# Shaping a minibinder against molybdopterin synthase

The site on the molybdopterin synthase catalytic subunit from Alphaproteobacteria posed a mixed chemical problem. Aromatic and other nonpolar groups lay among charged side chains and exposed backbone. A binder had to cover the greasy parts without stranding polar groups that would otherwise bond to water.

Target sequence: MAVRVVSALFDPAVEMGAFAAKNARSGAVASFLGHVRDEAGAVEAMTLEHYPGMTEKELTCRETEARQRWDLADVLILHRVGRLLPGEPIVLVQCASAHRKDALEACTFLIDTLKTSAPFWKQEERHDGARWVEAKPEDAARAKEWD

Starting binder, 94 residues: DEEERRWDRAFVALGRRQARRLGLSDEQADRYVRAVIRAIAETPPESGASVYDFEVDGVPYRTEPTQDMAEAARRIWAASGGDDRSIDLSRYLV

The two are predicted to dock like this:
């Protein structure tokens, strides 16, 4: 199953190991692992919305395009949604091919198209300007949630 | 066309869901979605911008929809005649 959109945290080492084992006959595996960025501690969390069904369909279309253009043995597009914390993995894209150029180029293509074509919508919770929009009191001072 | 309508409905649905995760009331969520649409529409598409800053009720927000989601917002804006208060969000509900 090439496209997986999940809310739960995944372990990149486990996913990459499984993909490499499944594709041990391929000459090349290219992988991209994206994390939630932390802008010098300014980001408290990121919320990533997706449209169930449609998001998976659009990512599958992108996988189909990649397979039409490059000679690929296998593809994984694993993307998280929901509330993510800085440093957590958010996306893993993997491509296997007999040829390293195909694996690398297809992986790059898939990453680039995720940023433009999928129905994802990201919003950041920030300490400085938007932290009161998060209605979660983490300490005793309820009023701080509204600053 | 039908595909564009799907994207437009997805935009509104995701925007409202995002607002509700932030704890906004239904009325505030509508203002949130309208403000995002306005922020996107006021940004030239050729600029290449992917991050949009806006305010709702004096509170600042930052959002980063994908390019196709932003195009949906631009279609919704155009259909409204260019006024976020004139946007009929009910046209885009399931």
């Amino acid at each position: 199953m090439a496209v997986r959109v999940v809310s739960a945290l995944f372990d990149p080492a486990v996913e990459m190991g499984a993909f490499a084992a499944k594709n041990a006959r391929s000459g090349a595996v290219a992988s991209f692992l994206g994390h939630v960025r932390d802008e010098a501690g300014a980001v408290e969390a990121m919320t990533l919305e997706h449209y169930p069904g449609m998001t998976e369909k659009e990512l599958t279309c992108r996988e189909t395009e990649a397979r039409q253009r490059w000679d690929l043995a296998d593809v994984l597009i694993l993307h998280r949604v929901g509330r993510l914390l800085p440093g957590e993995p958010i996306v893993l894209v993997q491509c296997a091919s007999a040829h390293r150029k195909d694996a690398l180029e297809a992986c790059t293509f898939l990453i680039d198209t995720l940023k433009t074509s999928a129905p994802f919508w990201k919003q950041e919770e920030r300490h400085d300007g938007a932290r009161w929009v998060e209605a979660k009191p983490e300490d005793a001072a309820r009023a701080k949630e509204w600053d | 066309d039908e595909e564009e309508r799907r994207w437009d409905r997805a935009f509104v649905a995701l925007g409202r869901r995002q607002a509700r995760r932030l704890g906004l009331s239904d009325e505030q969520a509508d203002r949130y979605v309208r403000a995002v649409i306005r922020a996107i529409a006021e940004t030239p598409p050729e600029s290449g911008a992917s991050v949009y800053d806006f305010e709702v009720d004096g509170v600042p927000y930052r959002t980063e929809p994908t390019q196709d989601m932003a195009e949906a917002a631009r279609r919704i804006w155009a259909a409204s005649g260019g006024d976020d208060r004139s946007i009929d969000l009910s046209r885009y509900l399931v």

All structures and binding effects here were computed from modelled interfaces, and none was measured. Each variant made one change to the best design so far and was compared with it.

## The first helix and the strand

The first variant was R6K, and the predicted outcome was essentially no change in affinity. The binder's R6 had rested against target M54, close to the like charge of target K57. Lysine kept that charge pairing and lost the methionine contact, which apparently mattered little. Arginine stayed.

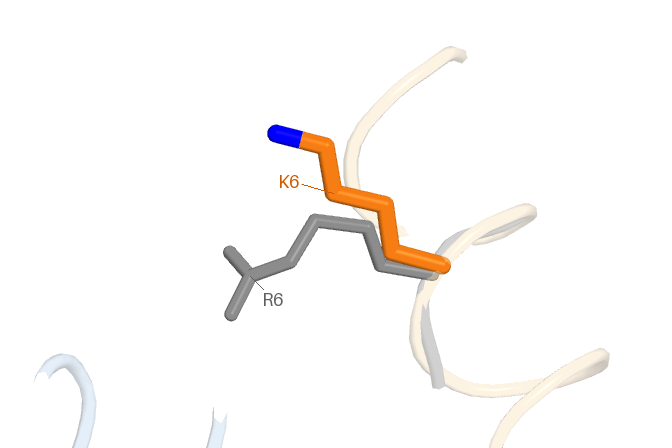
R6K, with the old binder laid onto the new pose, the old side chain gray and the new one orange; target residues are blue in close-ups, but none is near enough here. These views use one predicted model apiece and draw its polar contacts as dashes; the text counts only contacts that most of the models share.

With T63D in place, predicted binding was far stronger. Threonine in the binder's strand had hydrogen-bonded to target W121 and the backbone of K122. Aspartate kept a bond to W121, replaced the other with one to Q123, and nestled against both partners. A carboxylate can accept hydrogen bonds from both an indole and an amide, which may explain the fit. Binder Q18 also gained a bond to the W121 backbone. T63D was carried forward.

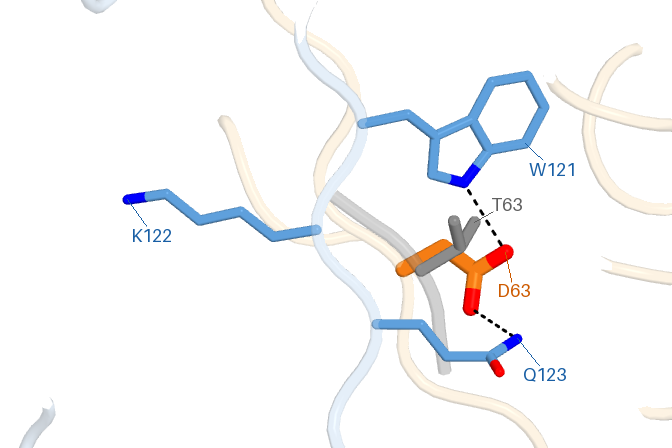
T63D beside target W121, K122 and Q123.

Predicted affinity after F11L was sharply reduced. Phenylalanine in the binder's first helix had leaned on target W121, and leucine still reached it, though binder R62 lost its salt bridge to target E39. A branched aliphatic group probably filled this space less well than a flat ring. The change was dropped.

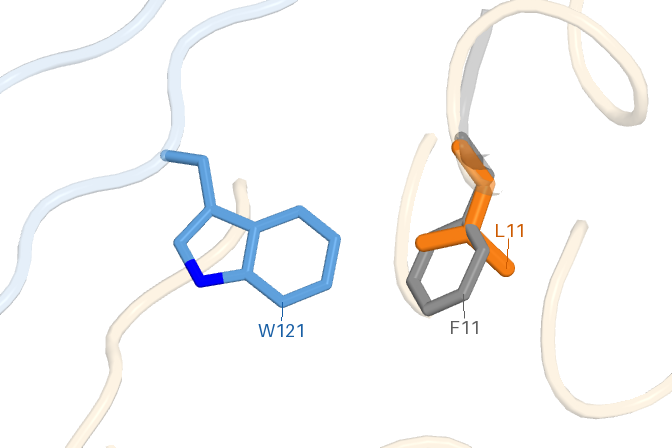
F11L beside target W121, with the old binder laid onto the new pose.

F11W also made modelled binding deteriorate greatly. No reliable complex emerged, so the contact with target W121 could not be reassessed. Taken with leucine, this suggested a space suited to phenylalanine's particular size and shape, and F11 remained.

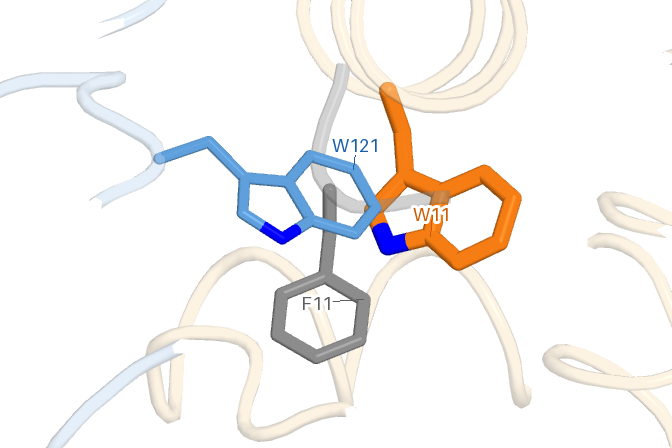
F11W near target W121.

For R21S, the prediction was a loss of affinity. The binder's arginine had lain against target T47, whereas serine hydrogen-bonded to target E49. Elsewhere, binder Y32 and D63 both lost their bonds to target Q123. The new bond apparently could not replace a long, positive side chain near a glutamate, and arginine was kept.

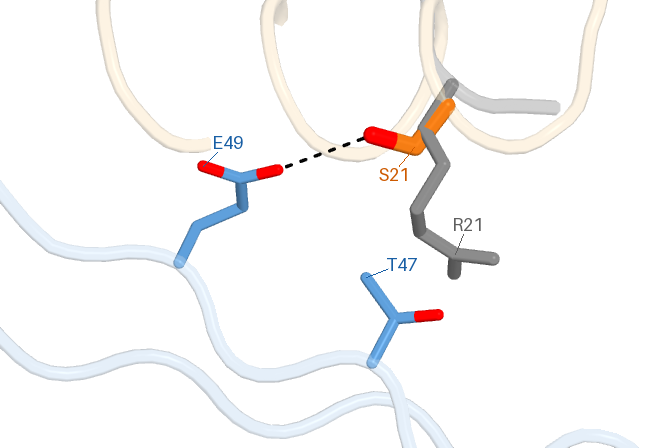
R21S with target T47 and E49, the old binder laid onto the new pose.

## The strand, its loop and the binder's tail

With E64A in place, binding was expected to be far weaker. Binder E64 had paired backbone to backbone with target K122 while its side chain lay along the lysine. Alanine preserved only the backbone bond, and the binder shifted, losing the link from its R62 to target E39. The long acidic side chain may have helped hold the strand in position. E64 stayed.

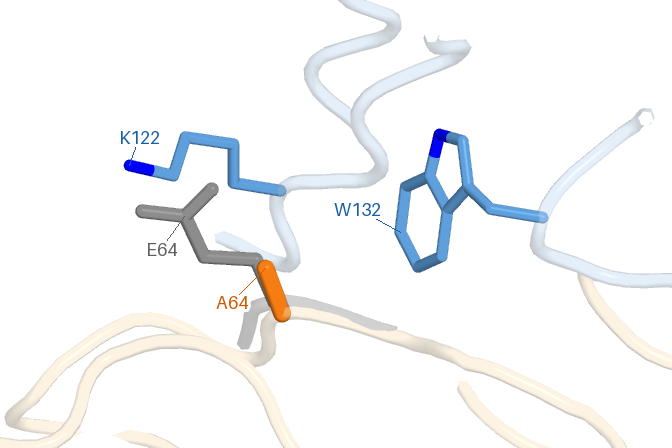
E64A with target K122 and W132, the old binder laid onto the new pose.

Computed affinity after T66V fell steeply. Binder T66 had tucked against target K115, A118 and F120, bonding through its backbone to F120 and through its side chain to the A118 backbone. The valine variant yielded no trustworthy docking arrangement. Valine has nearly threonine's shape but lacks the hydroxyl, so losing the A118 bond was the likely cause. Threonine was retained.

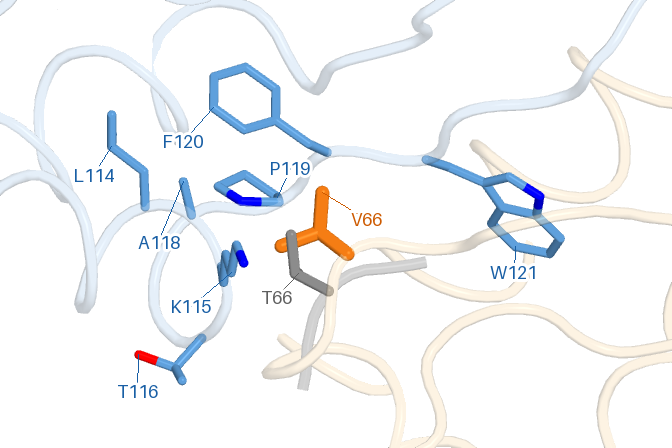
T66V laid onto the earlier design's pose, among target residues including K115, A118 and F120.

V94I brought a large deterioration in predicted binding. Both valine and isoleucine at the binder's C-terminus only grazed target Y51. Binder R62 lost salt bridges to target E39 and E124, but the local contacts did not explain why one added carbon should do so much. The change was set aside.

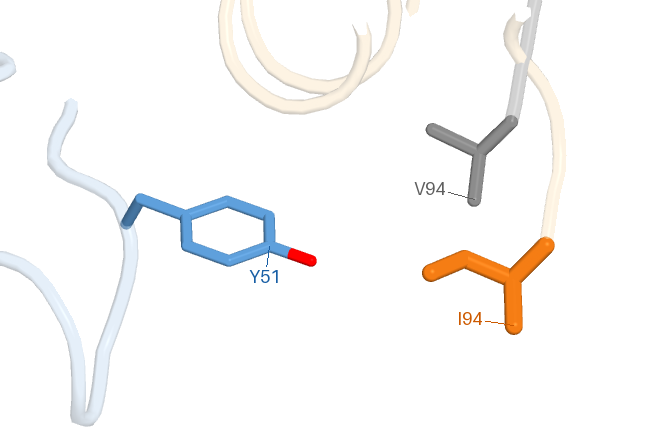
V94I near target Y51.

The predicted outcome of Q67M was lower affinity. At the start of the binder's third helix, both residues touched target T116 and bonded backbone to backbone with K115. The binder's E64 gained a salt bridge to target K122, while its R62 lost one to E39. The unchanged local contacts offered no clear explanation, and glutamine stayed.

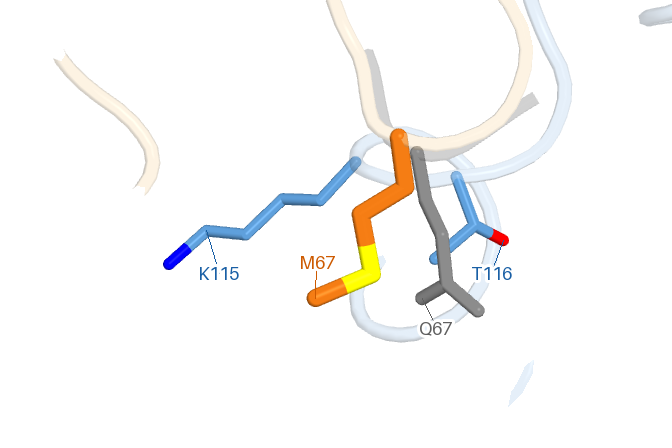
Q67M beside target K115 and T116.

## Along the strand pairing

With P65N in place, modelled binding was much weaker. The binder's proline had sat against target W121, but asparagine found no lasting partner. The binder moved, and its L22 and Y32 lost their hold on target Q123. A small polar amide was probably a poor cover for the tryptophan ring, and it was not kept.

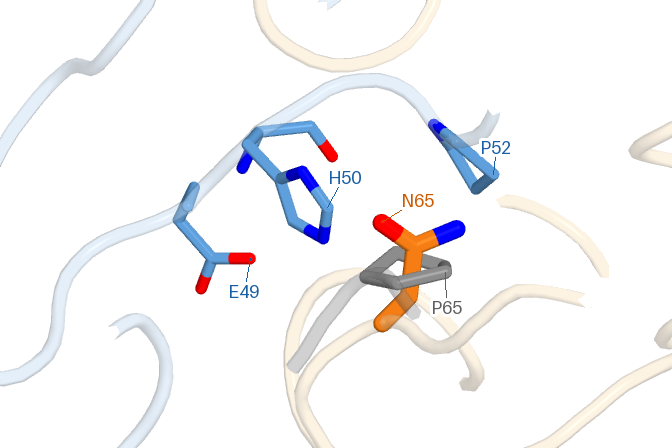
P65N with target E49, H50 and P52, the old binder laid onto the new pose.

Predicted affinity after P65F improved. Phenylalanine preserved the contact with target W121, and binder Y32 now touched and hydrogen-bonded to that tryptophan too. Binder Q67 gained a backbone bond to target T116, while binder T66 lost one to F120. The three residues seen at position 65 suggested that nonpolar coverage of W121 mattered more than proline's rigidity. P65F joined T63D in the best design so far.

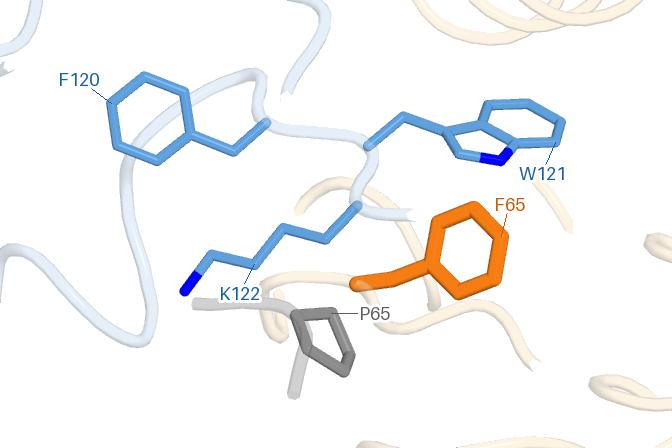
P65F beside target F120, W121 and K122.

Y61R strengthened computed binding further. The binder's tyrosine had only brushed target Q123, and arginine made no persistent target contact. Binder Q18 settled against Q123, while the bond from binder Q67 to target T116 disappeared. These contacts left the gain unexplained, but Y61R was carried forward.

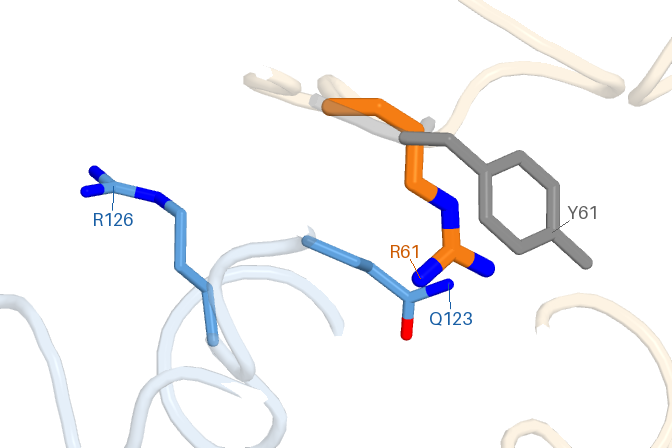
Y61R near target Q123 and R126.

## The face of the first helix

For R21M, a loss of affinity was predicted. By now binder R21 touched target T47 and E49 and formed a salt bridge with the latter. Methionine retained only the T47 contact. Since neither serine nor methionine matched arginine, reach and positive charge together seemed to suit this position. R21 remained.

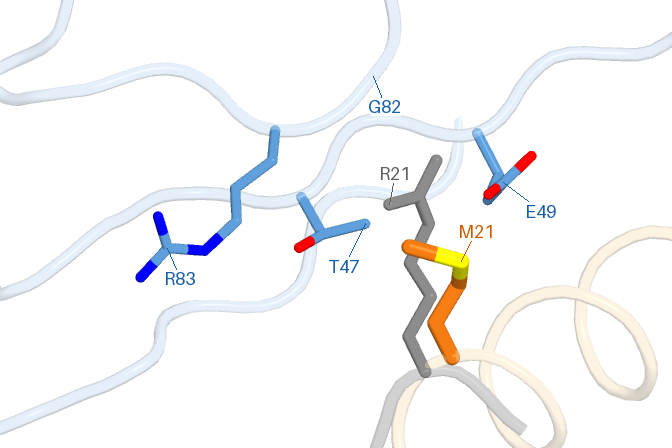
R21M with target T47, E49, G82 and R83.

With R6E in place, predicted binding was about the same. In this background, binder R6 touched target M54 and formed a salt bridge with E58. Glutamate kept the methionine contact and gave up the bridge. As with lysine, the position seemed tolerant, perhaps because an exposed ion pair gains little over solvation by water. The best design so far was unchanged.

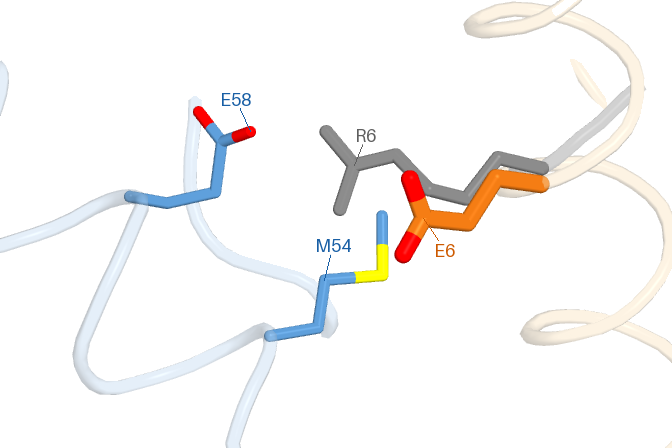
R6E beside target M54 and E58.

Expected affinity after L22E was reduced. The binder's leucine had rested against target Q123, and glutamate hydrogen-bonded to it instead. Several polar contacts appeared elsewhere, including a salt bridge from binder R62 to target E124, while binder L14 lost touch with target F120. The new bonds may not have repaid the lost nonpolar packing and the cost of stripping water from a carboxylate. Leucine stayed.

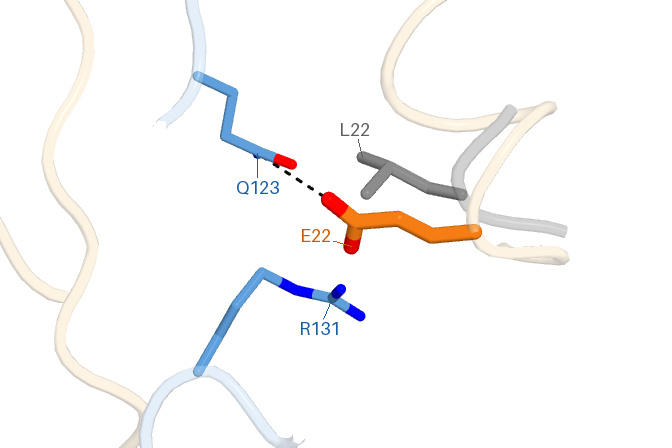
L22E near target Q123 and R131.

A10W made predicted binding much worse. Binder A10 had fitted against target Y51 and M54. Tryptophan touched the same pair, but binder W7, a turn away, lost its contacts with target M54 and E58. The bulky ring probably crowded the helix out of its close fit, and alanine was kept.

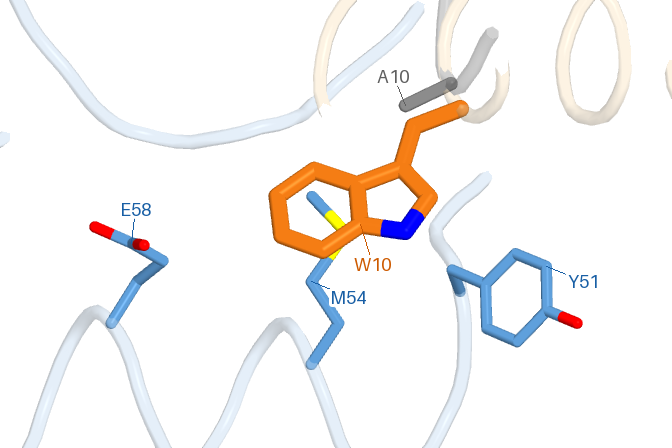
A10W with target Y51, M54 and E58.

## The assembled interface

The best design overall carried Y61R, T63D and P65F, all in one binder strand. It had a confidently modelled interface and was predicted to bind far better than the starting design.

Final binder: DEEERRWDRAFVALGRRQARRLGLSDEQADRYVRAVIRAIAETPPESGASVYDFEVDGVPRRDEFTQDMAEAARRIWAASGGDDRSIDLSRYLV

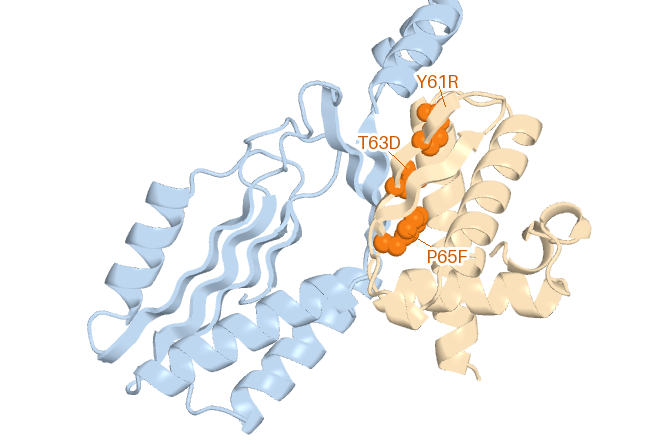
The whole final complex, with the target pale blue, the binder pale orange and the side chains that differ from the start as orange spheres.

## What this target wants from a binder

The predictions favored a binder that enclosed target W121 while pairing a strand with the target's backbone at K122 and E124. Around the tryptophan, they favored phenylalanine at binder positions 11 and 65 and a hydrogen-bonding aspartate at 63. Further along, they favored a long acidic E64 beside target K122 and the hydroxyl of binder T66 against the backbone of target A118.

On the binder's first helix, the preferences were a small residue at 10, arginine at 21 near target E49, and nonpolar leucine at 22 against target Q123. Position 6 accepted either charge. Binder R61, Q67 and V94 were also preferred to the alternatives tried, for reasons the contacts did not reveal.

The models argued against bulk at binder position 10, resizing F11, a small polar residue at 65, a carboxylate at 22, and removing the charge of R21, the reach of E64 or the hydroxyl of T66.